# Minibinder design against bacterial ribosomal protein uL18

The target was the bacterial large ribosomal subunit protein uL18.

Target sequence: MMSKFSKKENRKARHLRVRKKLSGTPDKPRLNMYKSNANIYAQIIDDVNGVTLVSASTLDKELKGENVGANIESAKKVGALVAKRALEKGIEKVVFDRSGYIYHGKVKELAESAREAGLKF

Starting binder sequence: DSDDEIEMKFYTYLFFGKYKKAKEIYKKAKDPKAFLKKFNKKEYYKIAKKRNIPEKEAEEIYEKYFGQ

Predicted starting complex, target first:
């Protein structure tokens, strides 16, 4: 693989990437979500070690049933489930990552459901 | 396991960061080479971004487990 000649552009691009990224730690891991056309996924991730500690999604057998998919009711169920699993592992405090989403609809309902189930954020 | 179930498990393992298991599951497809050709690399990068994996590192992981 040949390297590019534009080292100055690479340094400048790296320099311009100065922004704070929301990051989870082992003591306060990051609750984030991903929405596809058909499914909703949530995970609690330790960004220091790069490890998913807990996950839940509309693909979980516990959520299998009618009207499960990328909708608000399923977002509530996924939020409650990921929170339940976190609490069972002793994870009580998280930082919620809503980067790239407006806080309403499925994002809001997932977060509120997780909070109601006992997660602190 | 149908190919639809294998695809869903494959993406689930990617979201979990379980790349060895993702490799194992796609090999259970009826035609693993066809599965990898249909593999939505765009979704792989979206999932990697949600895991805070830089694009270059995500590419290296892809080549290691799903390359060739």
């Amino acid at each position: 693989m040949m390297s590019k000649f534009s080292k100055k552009e690479n340094r400048k691009a790296r320099h311009l990437r100065v922004r704070k990224k929301l990051s989870g730690t082992p003591d306060k891991p990051r609750l984030n979500m991903y929405k596809s056309n058909a499914n909703i996924y949530a995970q609690i991730i330790d960004d220091v070690n790069g490890v998913t500690l807990v996950s839940a999604s509309t693909l979980d057998k516990e959520l299998k049933g009618e009207n499960v998919g990328a909708n608000i009711e399923s977002a509530k169920k996924v939020g409650a489930l990921v929170a339940k699993r976190a609490l069972e592992k002793g994870i009580e405090k998280v930082v919620f990552d809503r980067s790239g989403y407006i806080y309403h609809g499925k994002v809001k309902e997932l977060a509120e459901s997780a909070r109601e189930a006992g997660l602190k954020f | 396991d149908s190919d639809d179930e294998i695809e869903m498990k494959f993406y689930t393992y990617l979201f979990f960061g379980k790349y060895k298991k993702a490799k194992e599951i796609y090999k259970k497809a009826k035609d693993p080479k066809a599965f990898l050709k249909k593999f939505n690399k765009k979704e792989y990068y979206k999932i990697a971004k949600k895991r805070n994996i830089p694009e270059k590192e995500a590419e290296e992981i892809y080549e290691k487990y799903f390359g060739q």

All structures and changes in binding described here were predicted by computation, and none was confirmed by measurement.

## Step 1: F15I

With F15I, predicted binding was weaker than for the starting design. The replacement exchanged an aromatic ring in the binder's helix 1 for a smaller, branched side chain. Neither design could be placed reliably on the target, so no contact explained the decline, and the starting design remained the current lead.

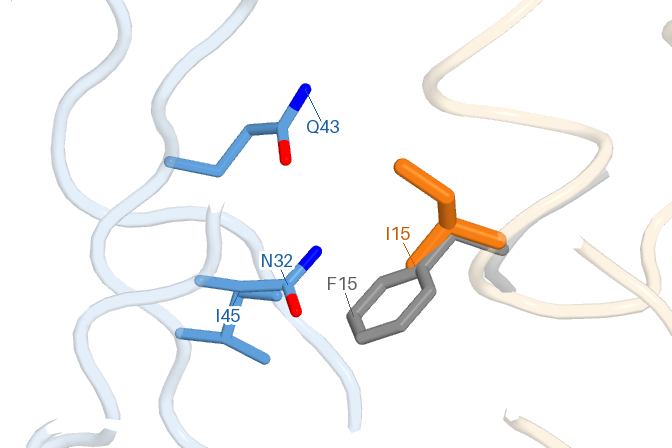
F15I near target Asn32, Gln43 and Ile45, with the old binder overlaid on the new pose; in close-ups, the old side chain is gray, the new one orange and target residues blue. These views use one predicted model apiece and draw its polar contacts as dashes; only those that persist from model to model count as bonds in the text.

## Step 2: F16L+K50R

F16L+K50R was predicted to be tolerated, with no clear gain or loss. Binder position 16, in helix 1, stayed hydrophobic, and position 50, in helix 4, stayed positive. The binding arrangement was still uncertain, and neither replacement was kept.

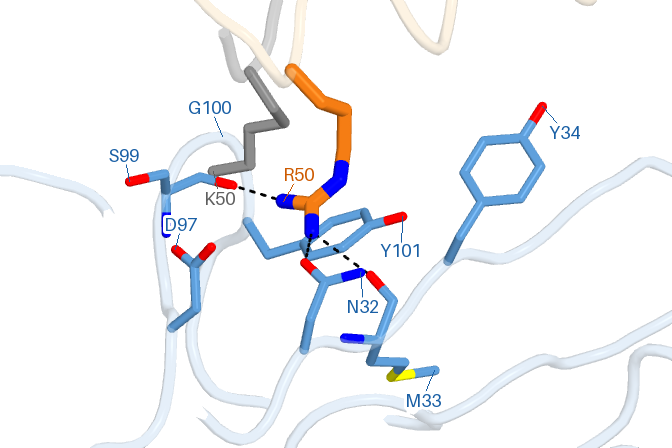
K50R near target Asn32, Tyr34, Asp97 and Tyr101, with the old binder overlaid on the new pose.

## Step 3: M8D+F15M

Computed binding went down with M8D+F15M. The binder's helix 1 gained a short acidic side chain and lost an aromatic ring. With no dependable pose before or after, the loss could not be traced to a contact or to either replacement. Both were discarded.

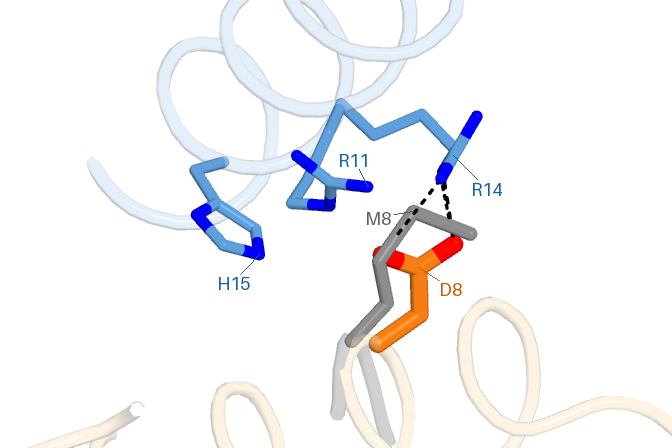
M8D near target Arg11, Arg14 and His15, with the old binder overlaid on the new pose.

## Step 4: K50R

K50R alone left predicted binding essentially unchanged. Arginine preserved the charge at this helix 4 position and offered more hydrogen-bond donors, but the binder still found no well-defined place on the target. The starting design stayed in the lead.

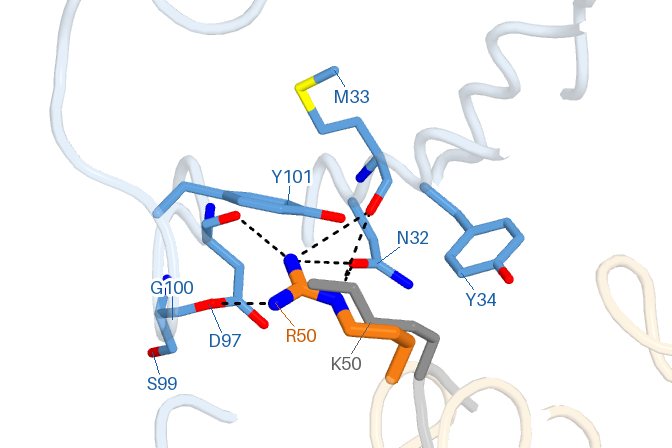
K50R near target Asn32, Tyr34, Asp97 and Tyr101.

## Step 5: M8E+T12E

M8E+T12E made predicted binding far stronger. Where the starting design had no reliable pose, helix 1 now made defined contacts. Binder Glu8 hydrogen-bonded to target Ser36, Asn39 and Tyr41, formed a backbone hydrogen bond with Tyr41, and rested against Ala38. One turn along, binder Glu12 lay against target Tyr41 and Leu59 and hydrogen-bonded to Ser57.

Glutamate probably suited this patch because its carboxylate accepts hydrogen bonds from hydroxyl and amide groups, while its methylene groups can cover nonpolar surface. Neither replacement was tested alone, so the credit belonged to the pair. This design became the current lead.

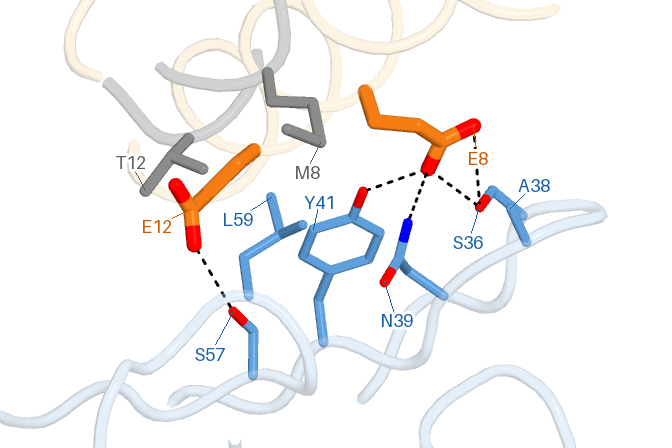
M8E+T12E with target Ser36, Ala38, Asn39, Tyr41, Ser57 and Leu59.

## Step 6: Y11F+I47M

Y11F+I47M was predicted to be damaging. In the current lead, binder Tyr11 in helix 1 leaned against target Tyr34 and Ser36, whereas Phe11 only grazed Tyr34 and Tyr41. In helix 4, Met47 touched target Tyr34 as Ile47 had, and binder Lys50 gained a hydrogen bond to the backbone of target Met33. Looser packing at position 11 may have contributed, but the replacements were not separated, and both were dropped.

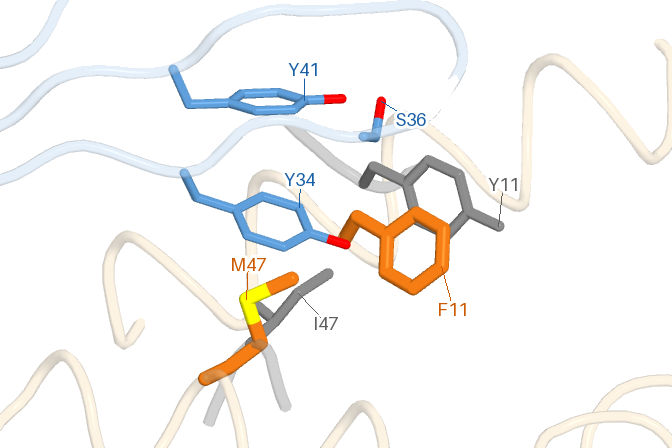
Y11F+I47M with target Tyr34, Ser36 and Tyr41.

## Step 7: N52G

Predicted binding was weaker after N52G. Asn52, in a binder loop, had hydrogen-bonded to target Asp47 and the backbone of target Leu22. Glycine lost these bonds and merely brushed target Arg30, although binder Arg51 gained a backbone hydrogen bond with that residue. An amide can both donate and accept hydrogen bonds, and removing it probably loosened the loop's hold. Asn52 was retained.

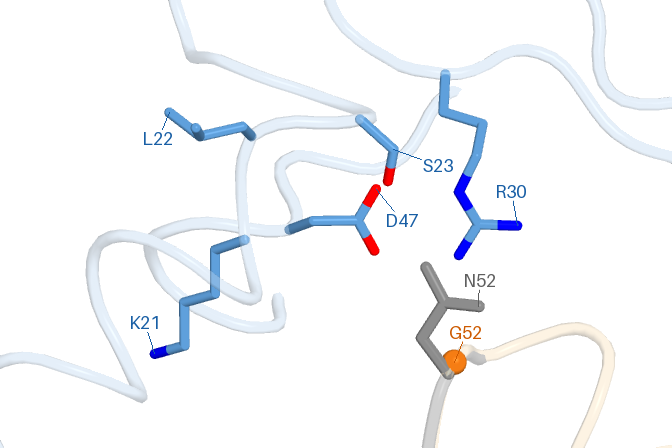
N52G with target Leu22, Arg30 and Asp47.

## Step 8: F15M+I47L

Computed binding fell sharply with F15M+I47L. Binder Phe15 had nestled among target Asn32, Met33, Tyr34, Tyr41, Ala42 and Gln43, with a backbone hydrogen bond to Gln43, while binder Ile47 had rested on target Tyr34. Both new side chains were hydrophobic, yet the variant had no reliable pose. Shape apparently mattered at one or both sites, and the pair was rejected.

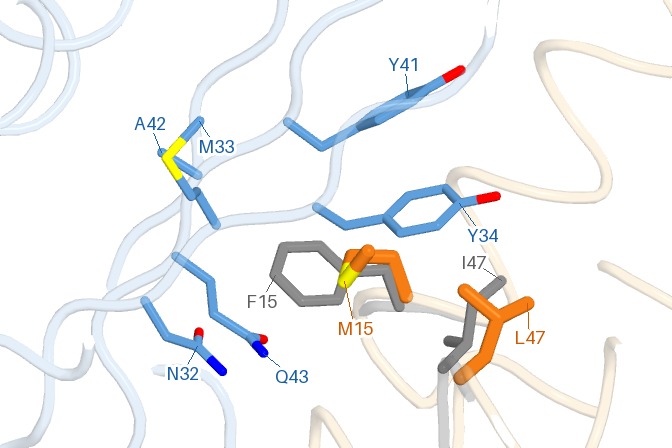
F15M+I47L overlaid on the earlier pose, near target Asn32, Tyr34, Tyr41 and Gln43.

## Step 9: F15M

On its own, F15M was also predicted to be severely damaging. The binder again lost its defined pose, so this replacement was sufficient for a loss like that in step 8, leaving the effect of I47L unknown. A flat, rigid ring probably fitted the target's strands around Tyr34 and Tyr41 in a way that flexible methionine could not. Phe15 stayed.

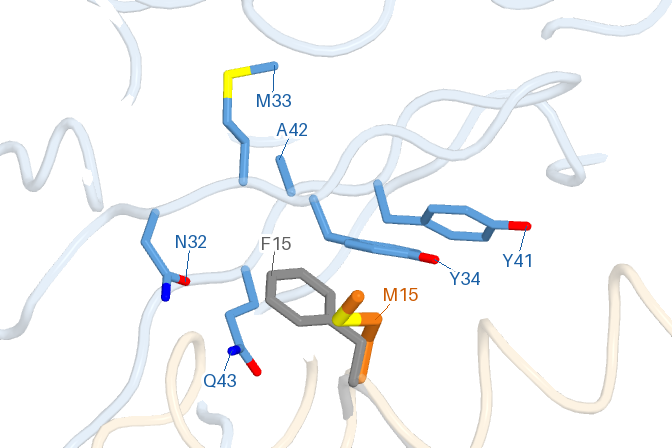
F15M overlaid on the earlier pose, near target Asn32, Tyr34, Tyr41 and Gln43.

## Step 10: Y11L+E12Q

Y11L+E12Q gave much weaker predicted binding. Binder Leu11 made no consistent contact in place of the packing of Tyr11 against target Tyr34 and Ser36. Binder Gln12 lay against target Tyr101, away from the Tyr41, Ser57 and Leu59 patch that Glu12 had occupied. The pose shifted, and binder Phe15 lost its backbone hydrogen bond with target Gln43. Removing the ring, the charge or both could have been responsible, and neither replacement was kept.

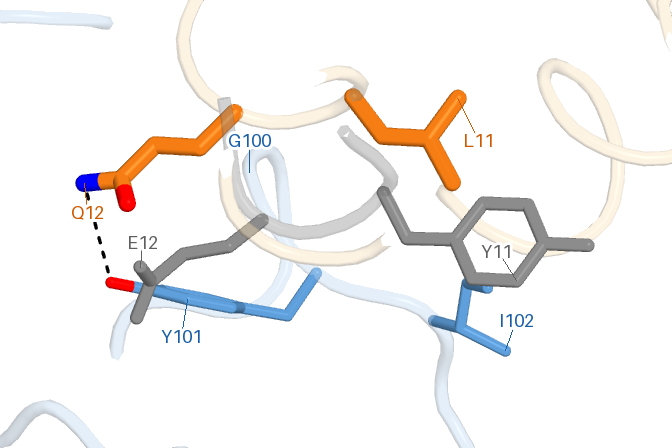
Y11L+E12Q near target Gly100, Tyr101 and Ile102, with the old binder overlaid on the new pose.

## Step 11: E8D+F15P

With E8D+F15P, computed binding went down steeply, and the binder could no longer be placed with confidence. Aspartate has a shorter reach than binder Glu8, which had bonded to target Ser36, Asn39 and Tyr41. Proline removed the Phe15 ring and, lacking a backbone NH, may also have distorted helix 1. The pair was discarded without showing whether Asp8 alone was acceptable.

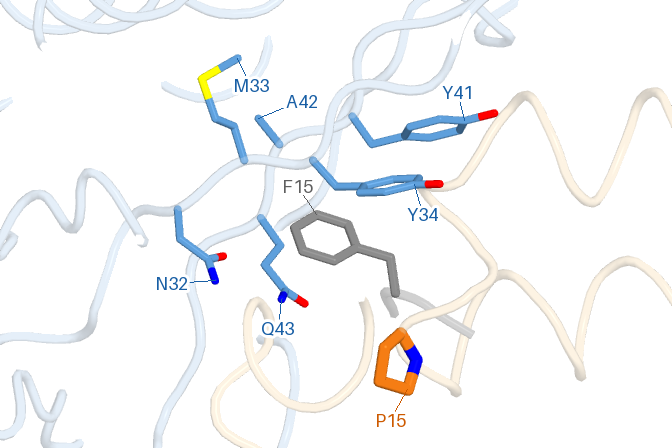
F15P overlaid on the earlier pose, near target Asn32, Tyr34, Tyr41 and Gln43.

## Step 12: E8F

E8F weakened predicted binding. Binder Phe8 lay against target Ala38 and Leu59 and kept the backbone hydrogen bond with Tyr41, but could not reproduce the side-chain bonds of Glu8 to Ser36, Asn39 and Tyr41. Binder Lys50 again gained a bond to the backbone of target Met33. Nonpolar contact seemed a poor substitute for the carboxylate's hydrogen bonds, and Glu8 was retained.

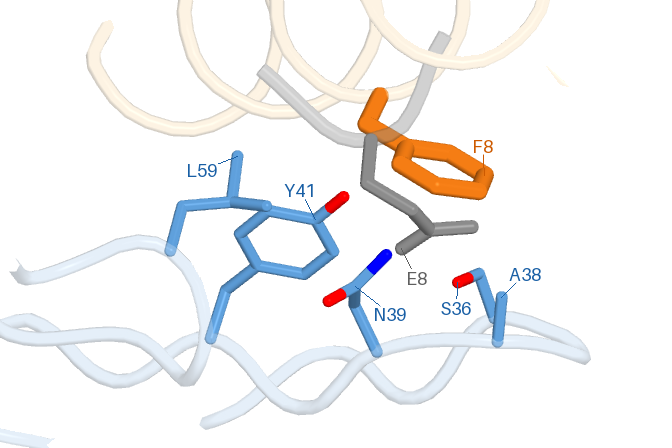
E8F with target Ser36, Ala38, Asn39, Tyr41 and Leu59.

## Step 13: F16S+N52W

Predicted binding was far weaker with F16S+N52W, and no dependable pose remained. Binder Phe16 had lain against target Gln43 and Ser55, with a backbone hydrogen bond to Thr52, and serine offered little surface to take its place. Tryptophan put a bulky ring where binder Asn52 had bonded to target Leu22 and Asp47. Either replacement could have disrupted the interface, and both were rejected.

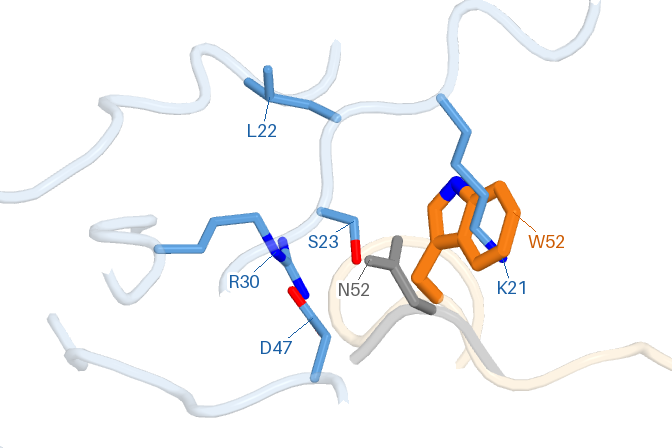
N52W overlaid on the earlier pose, near target Leu22, Arg30 and Asp47.

## Step 14: F16L

F16L was predicted to be advantageous. Binder Leu16 kept the contact with target Ser55, but lost the packing against Gln43 and the backbone hydrogen bond with Thr52 that Phe16 had made. These contacts did not explain the gain, although a smaller hydrophobic side chain may have let helix 1 settle more comfortably.

The same replacement, paired with K50R, had made no clear difference in step 2, perhaps because that binder lacked a defined interface to refine. F16L joined M8E+T12E in the current lead.

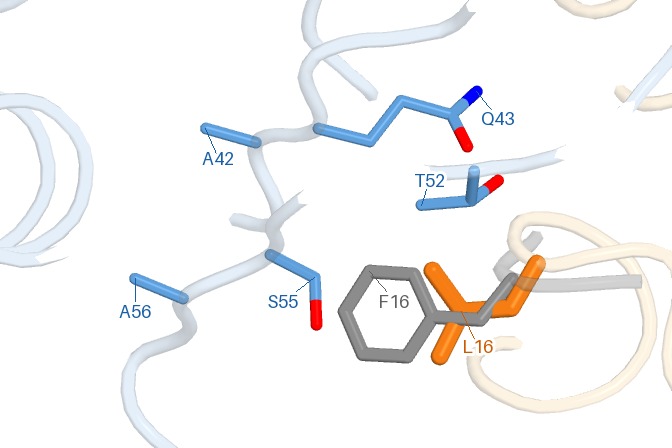
F16L with target Gln43, Thr52 and Ser55.

## Step 15: I47W+I53W

I47W+I53W drove computed binding far down. Binder Ile47 had touched target Tyr34, whereas Ile53, in the loop after helix 4, had no persistent target contact. With both tryptophans present, the pose became uncertain. The large rings may have crowded the interface or disturbed the binder's own fold, and neither was carried forward.

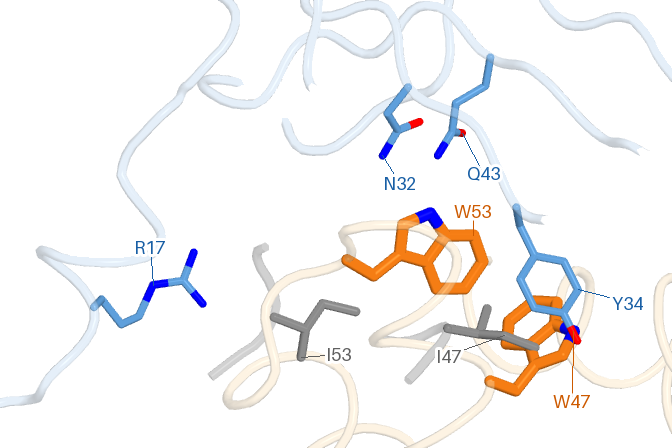
I47W+I53W overlaid on the earlier pose, near target Arg17, Asn32, Tyr34 and Gln43.

## Step 16: K50R+N52G

For K50R+N52G, predicted binding was weaker. Binder Lys50 had made backbone hydrogen bonds with target Arg30 and Asn32, bonded to Tyr101 and the backbones of Met33 and Ser99, and lain against Tyr34 and Tyr101. Arg50 kept much of this but lost the Met33 and Tyr101 bonds and the Tyr34 contact. Binder Gly52 formed a backbone bond with target Arg19 in place of the Asn52 bonds to Leu22 and Asp47. N52G had already been unfavorable alone, so the loss could not be assigned to arginine. Both were dropped.

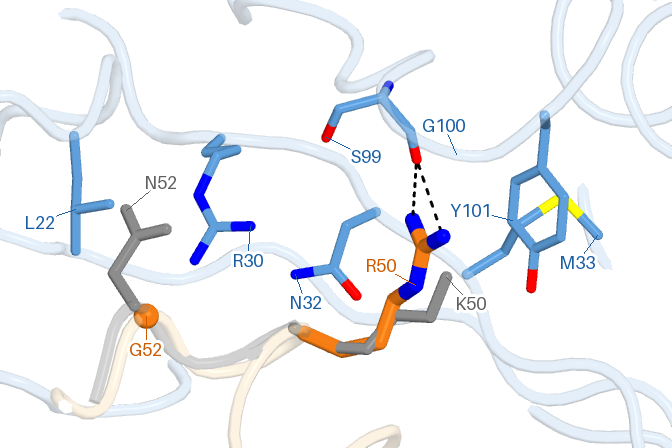
K50R+N52G with target Leu22, Arg30, Asn32, Met33, Ser99 and Tyr101.

## Step 17: N52G

Computed binding also went down when N52G was made alone in the current lead. The binder loop again gave up its bonds to target Leu22 and Asp47, retaining only glancing contact with Arg19 and Arg30. The agreement with step 7 suggested that the amide mattered with either residue at binder position 16. Asn52 stayed.

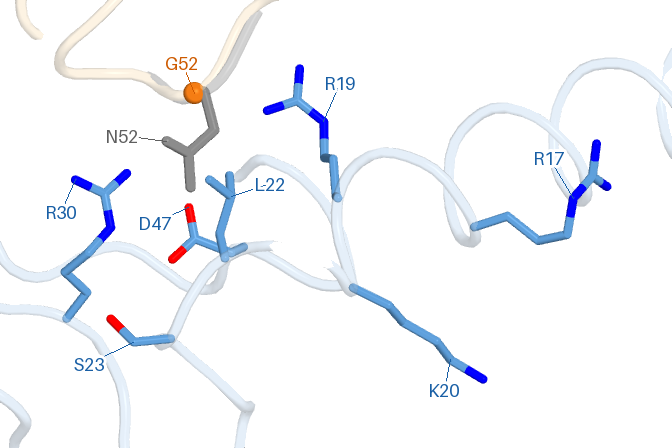
N52G with target Arg19, Leu22, Arg30 and Asp47.

## Step 18: F15M+K50R

F15M+K50R was predicted to be highly damaging. Binder Met15 retained only Tyr34 and Tyr41 among the target neighbors of Phe15. Binder Arg50 gained a salt bridge with target Asp97, but the pose shifted, and binder Glu8 lost its side-chain bonds to target Ser36 and Asn39 and its backbone bond with Tyr41. Given step 9, loss of the ring was the likelier cause, and the salt bridge did not compensate. The pair was rejected.

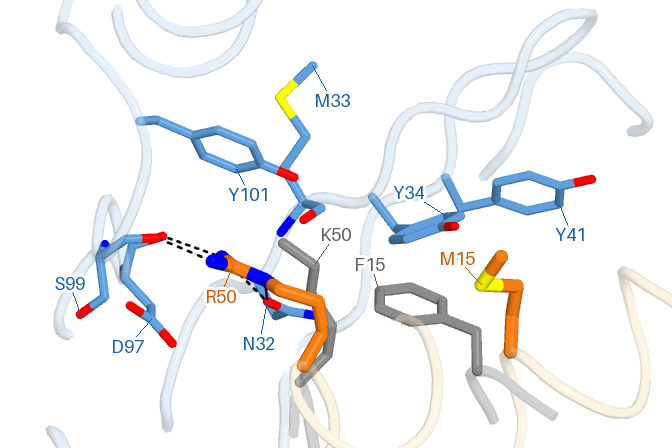
F15M+K50R with target Asn32, Tyr34, Tyr41, Asp97 and Tyr101.

## The final design

The best design was that of step 14, carrying M8E+T12E+F16L. It had a confidently modelled interface and far stronger predicted binding than the starting design.

Final binder sequence: DSDDEIEEKFYEYLFLGKYKKAKEIYKKAKDPKAFLKKFNKKEYYKIAKKRNIPEKEAEEIYEKYFGQ

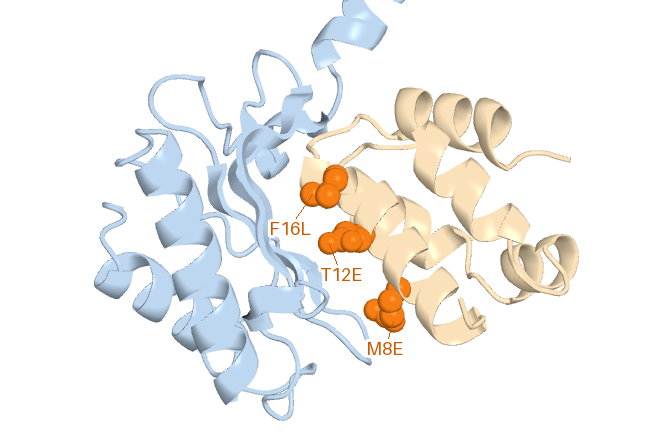
The final complex, with the target pale blue, the binder pale orange and side chains that differ from the start as orange spheres.

## What this target wants from a binder

In the binder's helix 1, the predictions favored phenylalanine at position 15, set against the target strands bearing Tyr34, Tyr41 and Gln43. They also favored glutamates at positions 8 and 12, reaching target Ser36, Asn39, Tyr41 and Ser57. Leucine was preferred to phenylalanine at position 16, beside target Ser55. Tyr11 appeared worth keeping against target Tyr34, although it was replaced only in pairs.

In helix 4, binder Glu43 and Ile47 also met target Tyr34, and Lys50 reached from the Asn32 strand to Ser99 and Tyr101, where arginine brought no evident advantage. Binder Arg51 hydrogen-bonded to target Gln43, Thr52 and the backbone of Gly50. Glu43 and Arg51 were never varied, so their importance rested on modelled contacts alone. In the following loop, the predictions favored asparagine at position 52, bridging target Leu22 and Asp47.

The predictions argued against giving up the ring at binder position 15, putting phenylalanine in place of Glu8, or reducing Asn52 to glycine. Tryptophans at positions 47, 52 and 53 were also disfavored, though only in combinations. Overall, they favored a well-fitted aromatic ring flanked by polar side chains able to reach the target's hydrogen-bonding groups.